Engineer: The target is a DUF4232 domain-containing protein from Nocardiaceae, with this sequence: MRTPSPARTLLGLFGIAAVLTASACGSTDGSGTAESSPGGVTVPTSSATAPSPSGATTPHPDRCLIGELEVTLGEPSGAAGSQEIPLVFTNTGTRDCILHGYPGVSYVAAPDGPQVGAAAARDGGTETPVTVAPGARATAAVRATVVQNYPADTCGPTPVAGFRVYPPNDTGSVFVPYPSTGCSQSGVKQLSVQPVTG

The starting nanobody, numbered sequentially along its chain, is: EVQLVESGGGQVETGGSLRLSCQASGSTSSIIIQAWFRQRPGKEREFVATIIVESNETTYGSSVKGRFTISRDNAKSTVYLQMNSLKPEDTAVYYCYAYQRSTQSWGQGTQVTVSS

A model of the two together, with the target as the first chain:
């Protein structure tokens, strides 16, 4: 017979009920546009929201799973104060699978590290399902505006190790190395991404 | 393949300093990124600091910025973490990390204990 060792847990009891009765006086609103942060100030999001590529409630039954994909970069090219970076999804599995829609893309400080700045905005393209046979590829273009296009205090230039990439309709991610400089200020939409194409 | 060996952990009082070392061996010329992570008791592993090998640019987690410094000796393939102004909240196992061409390597970890 073996007895388990007792874990000692110390109870911290602090219950402080602060009852704030807000006697609401609803008449403070003569309503001029109350502008303590006067209107027209876009509220910066304090934490950059991770890309959530699936709002869809109907996952495709044959979708490519993250374990069936290798994600790499194609050759970056320059364009009008930005870089165009092909994001290449290779089917390394044994079955045909489908990629449909936008990957989630963000800069990160390190593999498994924190997100730097805003996630890539969707670039308004048309989503068409792409069937990817074993060994075949699909591509989504990432556009990254160079940090020199922004005032430094607006951008908050920050070294990044590369991208965190979520395949379309997937909650799992992979790291793709791309040492560069990102904007840490989440109000700057430095990155955009197009839907996956064949 | 890269192997990572940490050293320099130990016990120190609040406000004290420690310097961690991580020596890389094997195919070290292909390392792109080196970093430190830590795991505090009962918590998920968290990012501490990173250095991009080619540019020597560094980035820090918000809880350590201004107190910790990552650096690298390229000739020795050794990365360091200088930890100053240590707090009890810095008590953790600290892990060295290296990334190279879609491969990642972790050290075994070294314990840092900061006493009140």
């Amino acid at each position: 017979m073996r007895t388990p060792s007792p874990a000692r847990t110390l109870l911290g009891l602090f219950g402080i009920a602060a009852v704030l009765t807000a006697s609401a006086c609803g008449s403070t609103d003569g309503s001029g546009t109350a502008e303590s942060s006067p209107g027209g100030v876009t509220v910066p999001t304090s934490s950059a929201t991770a890309p959530s590529p699936s709002g869809a409630t109907t996952p495709h039954p044959d979708r490519c799973l993250i374990g069936e994909l290798e994600v790499t970069l194609g050759e970056p090219s320059g364009a009008a104060g930005s870089q165009e970076i092909p994001l290449v999804f290779t089917n390394t599995g044994t079955r045909d699978c489908i990629l449909h829609g936008y990957p989630g893309v963000s800069y990160v400080a390190a593999p498994d590290g924190p997100q730097v700045g805003a996630a890539a905005a969707r670039d308004g393209g048309t989503e068409t399902p792409v069937t990817v046979a074993p060994g075949a590829r699909a591509t989504a273009a990432v556009r990254a505006t160079v940090v020199q296009n922004y005032p430094a205090d607006t951008c908050g230039p920050t070294p990044v190790a590369g991208f965190r990439v979520y395949p379309p309709n997937d909650t799992g991610s992979v790291f793709v190395p791309y040492p560069s400089t990102g904007c840490s200020q989440s109000g700057v939409k430095q990155l955009s991404v197009q839907p996956v194409t064949g | 393949e890269v192997q990572l060996v940490e050293s320099g952990g130990g016990q120190v009082e609040t406000g004290g300093s420690l310097r961690l070392s991580c020596q890389a061996s094997g195919s070290t010329s292909s390392i792109i990124i080196q970093a430190w992570f830590r795991q505090r008791p009962g918590k998920e592993r968290e990012f501490v600091a990173t250095i991009i090998v080619e540019s020597n640019e560094t980035t820090y987690g918000s809880s350590v910025k201004g107190r910790f410094t990552i650096s690298r000796d390229n000739a020795k393939s050794t990365v360091y973490l200088q930890m100053n102004s240590l707090k009890p909240e810095d008590t953790a196992v600290y892990y060295c990390y290296a990334y190279q061409r879609s491969t990642q390597s972790w050290g075994q970890g070294t314990q840092v204990t900061v006493s009140s």

Analyst: Every structure and outcome here is a model's prediction rather than an experimental measurement.

Engineer: Characterise the effect of Y99Q, in the binder's CDR3, on binding to the target.

Analyst: Strongly unfavourable: predicted binding suffers badly. In the parent sequence, meaning the best design so far, Y99 lies against target P111, F175 and P177. With glutamine, the binder has no reliable placement. Aromatic rings pair well with proline and phenylalanine, and a flexible polar amide probably cannot cover that surface.

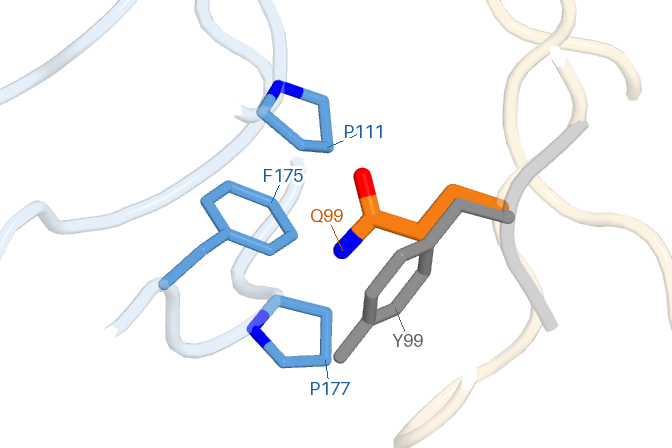
Y99Q is overlaid on the parent pose, with the old side chain gray, the new one orange, and target P111, F175 and P177 blue. Dashes in these pictures mark polar contacts in a single prediction; the text goes by what most predictions agree on, which may be fewer bonds.

Engineer: Estimate whether T59W, in CDR2, improves, impairs or maintains binding.

Analyst: It likely impairs binding severely. Binder T59 touches target A109 and hydrogen-bonds to the backbone of target P159, whereas the variant yields no trustworthy complex. Tryptophan removes the hydroxyl and adds a large ring, so it may both break that bond and crowd the site.

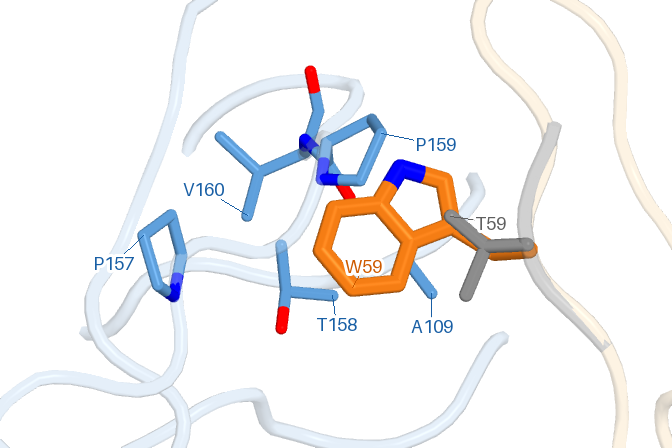
T59W is overlaid on the parent pose beside target A109 and P157 through V160.

Engineer: Which direction does affinity move with Y99K, in CDR3?

Analyst: Steeply downward, by prediction. No dependable arrangement replaces tyrosine's packing against target P111, F175 and P177. Lysine has length but no flat face, and its charge is probably unwelcome on this nonpolar patch.

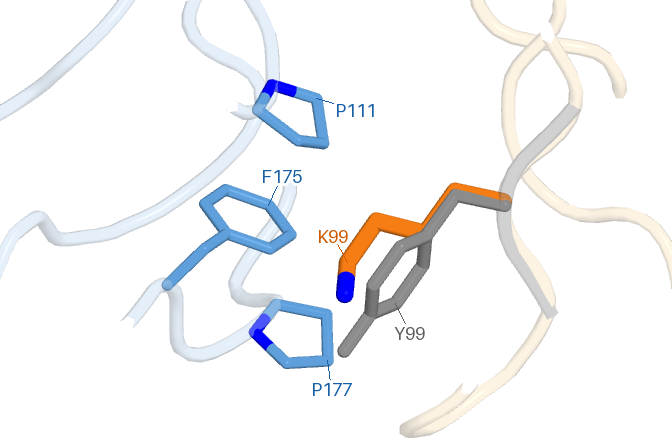
Y99K is overlaid on the parent pose beside target P111, F175 and P177.

Engineer: If T50L, in CDR2, were adopted, would it be worth keeping?

Analyst: No, modelled binding declines sharply. Binder T50 only grazes target A109 and A110, yet leucine leaves the docking uncertain. Light contact need not mean spare room, and the larger side chain may not fit beside this target loop.

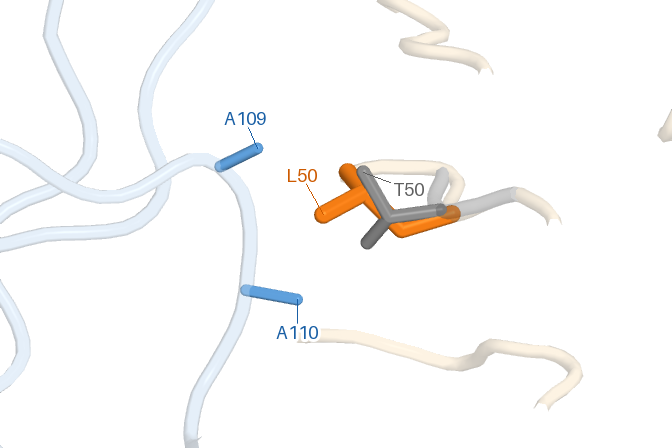
T50L is overlaid on the parent pose beside target A109 and A110.

Engineer: How should I33Y, in CDR1, rank against the parent sequence?

Analyst: Far below it in predicted binding. Binder I33 nestles against target P111, A161 and F175, a hydrophobic cluster suited to a branched aliphatic residue. The tyrosine variant finds no convincing fit, perhaps because its long ring and hydroxyl cannot be accommodated there.

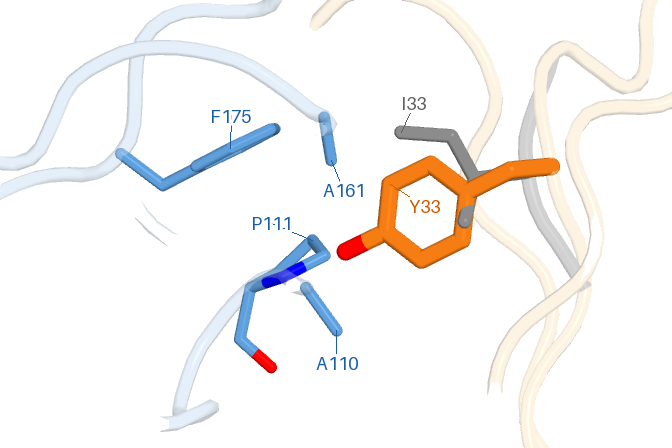
I33Y is overlaid on the parent pose beside target A110, P111, A161 and F175.

Engineer: What effect does E57V, in CDR2, have on binding?

Analyst: A very unfavourable one, as computed. Binder E57 rests on target P159, and with valine the binder's position becomes unclear. A hydrophobic residue might seem a natural partner for proline, but losing the carboxylate or branching close to the backbone may cost more than it offers.

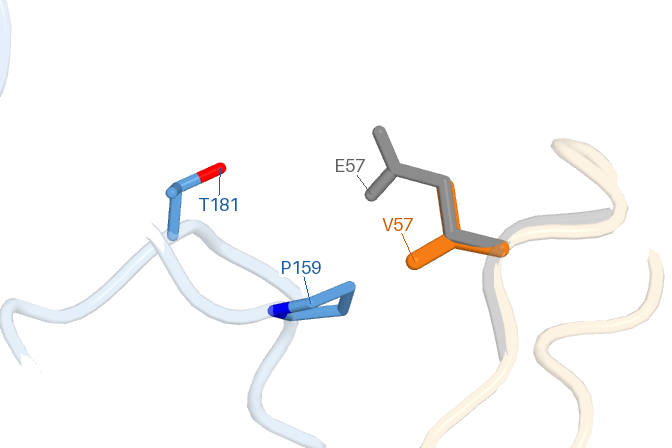
E57V is overlaid on the parent pose beside target P159 and T181.

Engineer: Would E57W, at the same position, improve, impair or maintain binding?

Analyst: It is expected to impair binding greatly. Tryptophan could in principle stack on target P159, which glutamate touches, but no credible complex emerges. Together with valine, this suggests that hydrophobic surface is a poor substitute for the acidic group.

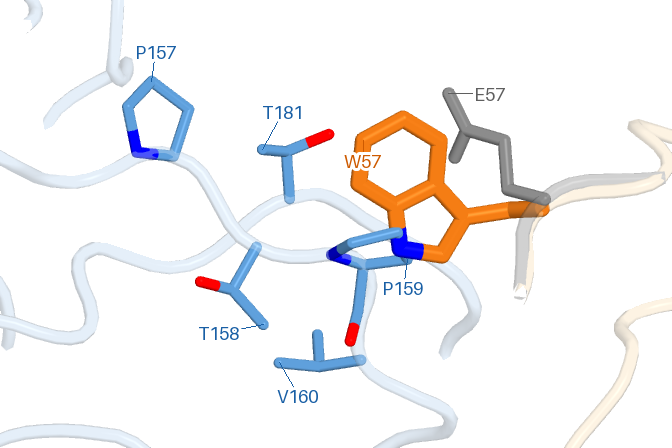
E57W is overlaid on the parent pose beside target P157 through V160 and T181.

Engineer: Which way does affinity go with I52V, in CDR2?

Analyst: Far downward in the prediction. Binder I52 reaches P179 in a target loop, while the valine variant has no well-defined docking. Valine is just one carbon smaller, so the extra reach of isoleucine may matter, though that contact alone hardly explains so large a drop.

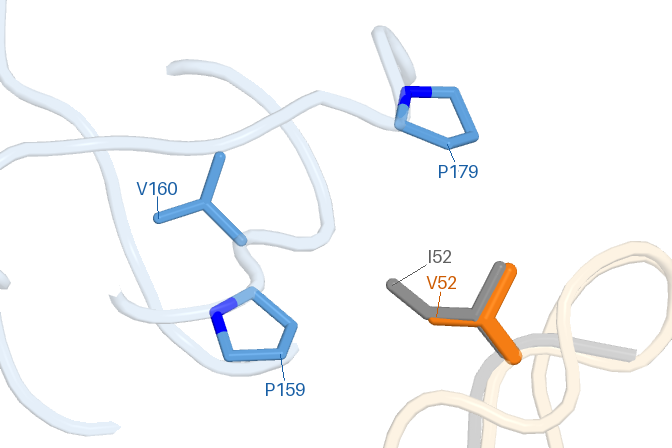
I52V is overlaid on the parent pose beside target P159, V160 and P179.

Engineer: Would Y99F, in CDR3, be a replacement worth keeping?

Analyst: No, predicted binding falls heavily. Phenylalanine retains the ring that meets target P111, F175 and P177, yet the binder cannot be placed with certainty. All three replacements here remove tyrosine's hydroxyl, which suggests it matters, but the contacts show no hydrogen bond to the target that would explain why.

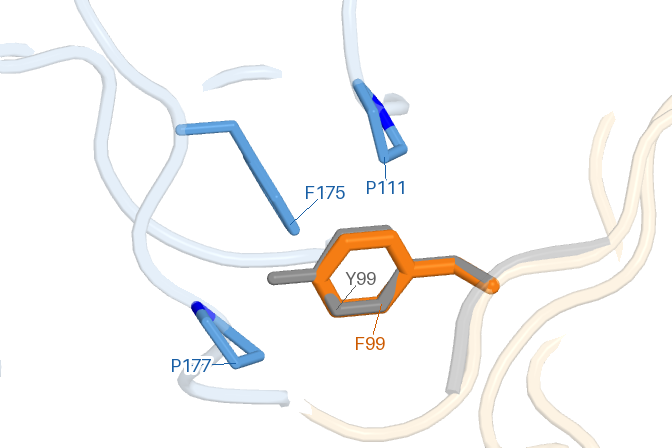
Y99F is overlaid on the parent pose beside target P111, F175 and P177.

Engineer: Where does E57D, in CDR2, rank against the parent sequence?

Analyst: Far above it in predicted binding, so this variant becomes the parent sequence. Aspartate touches target P159 just as glutamate does, while the binder shifts on the target. Keeping the charge on a shorter side chain may allow better seating, consistent with the losses for valine and tryptophan. The unchanged contact does not itself explain the gain.

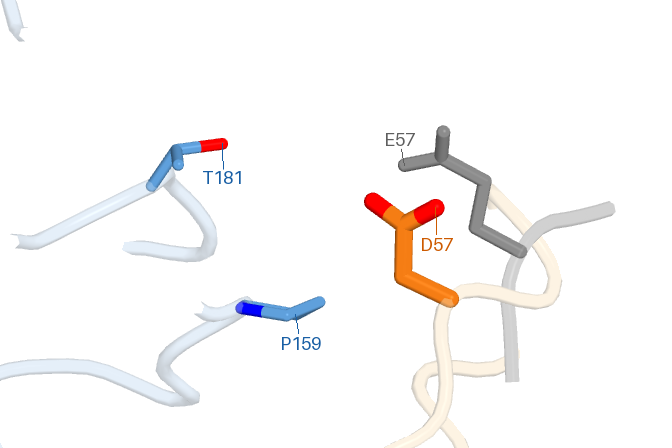
E57D is shown with target P159 and T181.

Engineer: Characterise the effect of I32K, in CDR1, on this new parent sequence.

Analyst: Highly unfavourable: modelled binding suffers. Binder I32 leans on P177 in a target strand, and lysine leaves no reliable binding arrangement. The likely cost is trading a compact hydrophobic partner for a flexible, charged one against the proline ring.

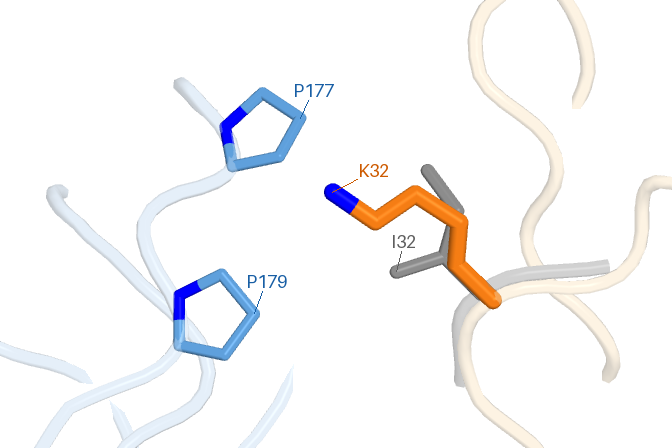
I32K is overlaid on the parent pose beside target P177 and P179.

Engineer: Estimate whether Y97R, in CDR3, helps, harms or maintains binding.

Analyst: It likely harms binding. Binder Y97 sits against target P111, but arginine holds no consistent contact, even with target D112 nearby. The binder moves: its I32 and I33 gain target P179, and its T50 gains target A110. Meanwhile, its I33 loses target P111, and its F47 loses target A109 and G113. Tyrosine may therefore help keep this target loop seated.

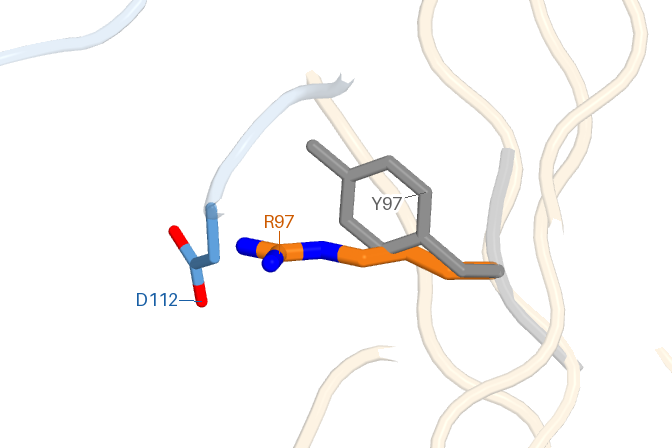
Y97R is shown near target D112, with the old binder overlaid on the new pose.

Engineer: Which direction does affinity take with T59R, in CDR2?

Analyst: Sharply downward, as modelled. Threonine's contact with target A109 and its bond to the target P159 backbone give way to an unresolved complex. Arginine can donate hydrogen bonds too, but it is probably too long to reproduce that close geometry.

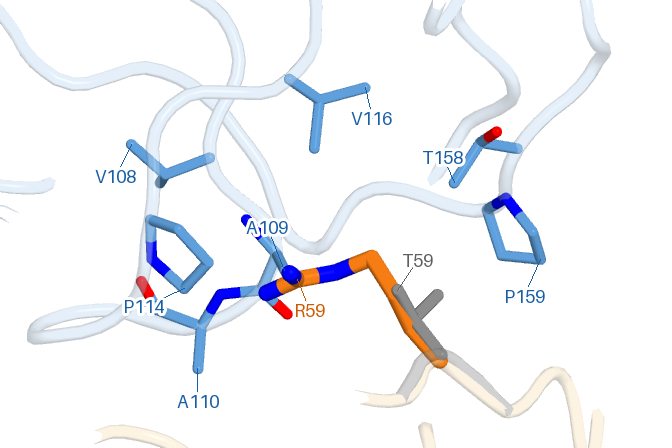
T59R is overlaid on the parent pose among target residues including A109, P114, T158 and P159.

Engineer: If T50G, in CDR2, were adopted, should it stay?

Analyst: No, expected binding declines greatly. Glycine removes the side chain that brushes target A109 and A110, and the docking becomes doubtful. Since leucine also fares badly, threonine may support the local shape of the binder in a way its faint contacts do not reveal.

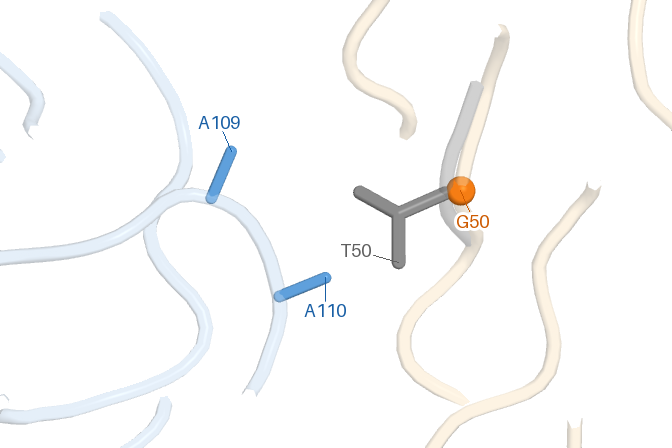
T50G is overlaid on the parent pose beside target A109 and A110.

Engineer: How does T59M, in CDR2, rank against the parent sequence?

Analyst: Far below it in computed binding. Methionine touches target A109 and P159 but loses the hydrogen bond to the P159 backbone. The binder shifts, and its T50 gains a bond to the target A109 backbone and contact with target A110. These additions do not compensate. As with tryptophan and arginine, the missing feature seems to be a small side chain with a well-placed hydroxyl.

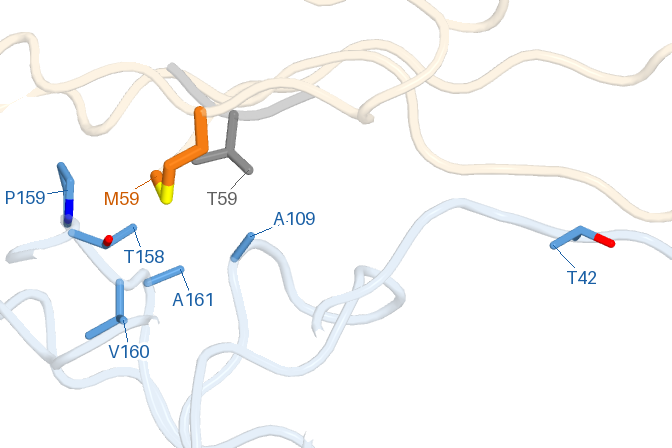
T59M is shown with target residues including A109 and T158 through A161.

Engineer: Describe the effect of T50S, in CDR2, on binding.

Analyst: Very unfavourable, by prediction. Serine keeps the hydroxyl, yet the light touch on target A109 and A110 gives way to an uncertain placement. With leucine and glycine also losing, threonine's particular size and branched shape appear to matter.

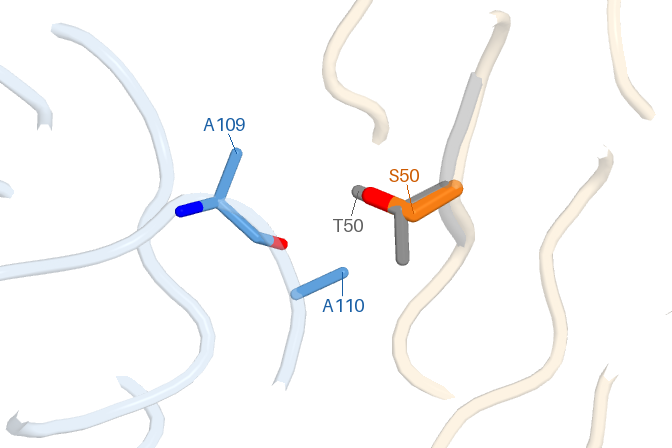
T50S is overlaid on the parent pose beside target A109 and A110.

Engineer: Estimate whether Q104K, in CDR3, improves, impairs or maintains binding.

Analyst: It likely improves binding, and joins E57D in the parent sequence. Glutamine scarcely reaches target D112, whereas lysine lies against it and forms a salt bridge. Binder Y97 also gains packing and a hydrogen bond with that aspartate. The complementary charge probably steadies target D112 where both binder residues can engage it.

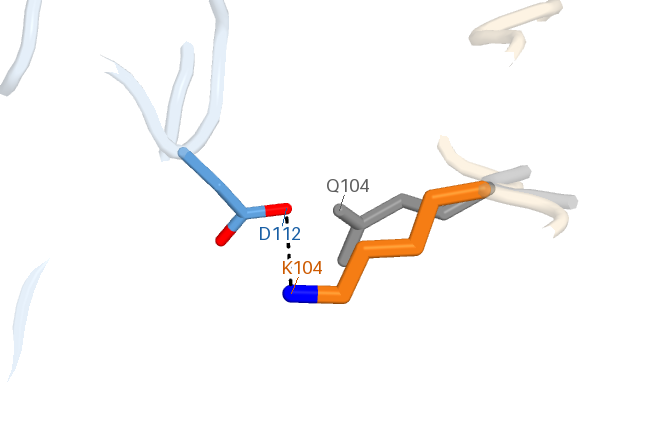
Q104K is shown with target D112.

Engineer: Which direction does affinity move with N56G, in CDR2?

Analyst: Essentially nowhere; predicted affinity stays about level. Neither asparagine nor glycine makes lasting contact with the target, which may explain the tolerance. The binder shifts and its I52 picks up target A161 without clear benefit, so this step leaves the parent sequence unchanged.

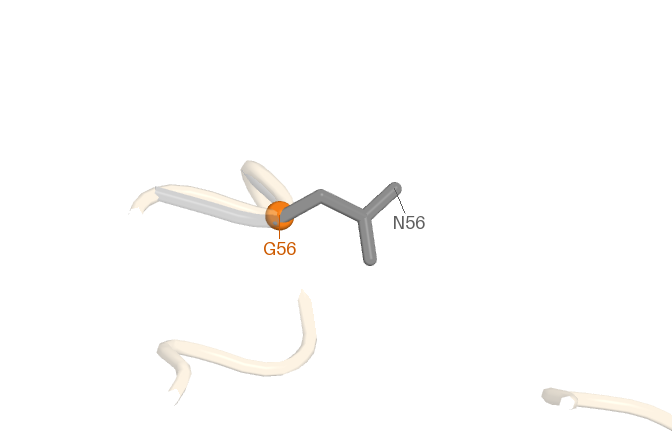
N56G is shown with the old binder overlaid on the new pose.

Engineer: Which design comes out best overall?

Analyst: The one carrying E57D+Q104K. Its predicted binding is far better than the starting nanobody's, and its interface is modelled with confidence. Its sequence is: EVQLVESGGGQVETGGSLRLSCQASGSTSSIIIQAWFRQRPGKEREFVATIIVESNDTTYGSSVKGRFTISRDNAKSTVYLQMNSLKPEDTAVYYCYAYQRSTKSWGQGTQVTVSS

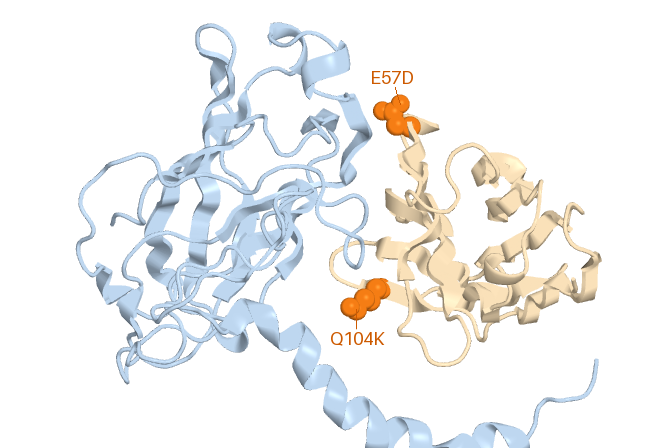
The whole complex shows the target in pale blue and the binder in pale orange, with the E57D+Q104K side chains as orange spheres.

Engineer: What does this target want from a binder?

Analyst: The predictions favour closely fitted hydrophobic and aromatic side chains over a proline-rich surface. Binder I32, I33 and I52, together with Y97 and Y99, cover target P111, A161, F175, P177 and P179. The binder's framework residues F37 and F47 meet the target loop from A109 to P114, although no step tests them.

Around that packing, the predictions favour precise polar choices in the binder: threonine at 59 to bond with the target P159 backbone, threonine at 50 beside target A109, a short acidic residue at 57, and lysine at 104 to engage target D112 alongside binder Y97.

They disfavour charge at binder positions 32, 97 and 99, extra bulk at 33, 50 and 59, and hydrophobic replacements at 57. Even small trims such as I52V, Y99F and T50S are predicted to be costly, so those positions appear to need their exact side chains.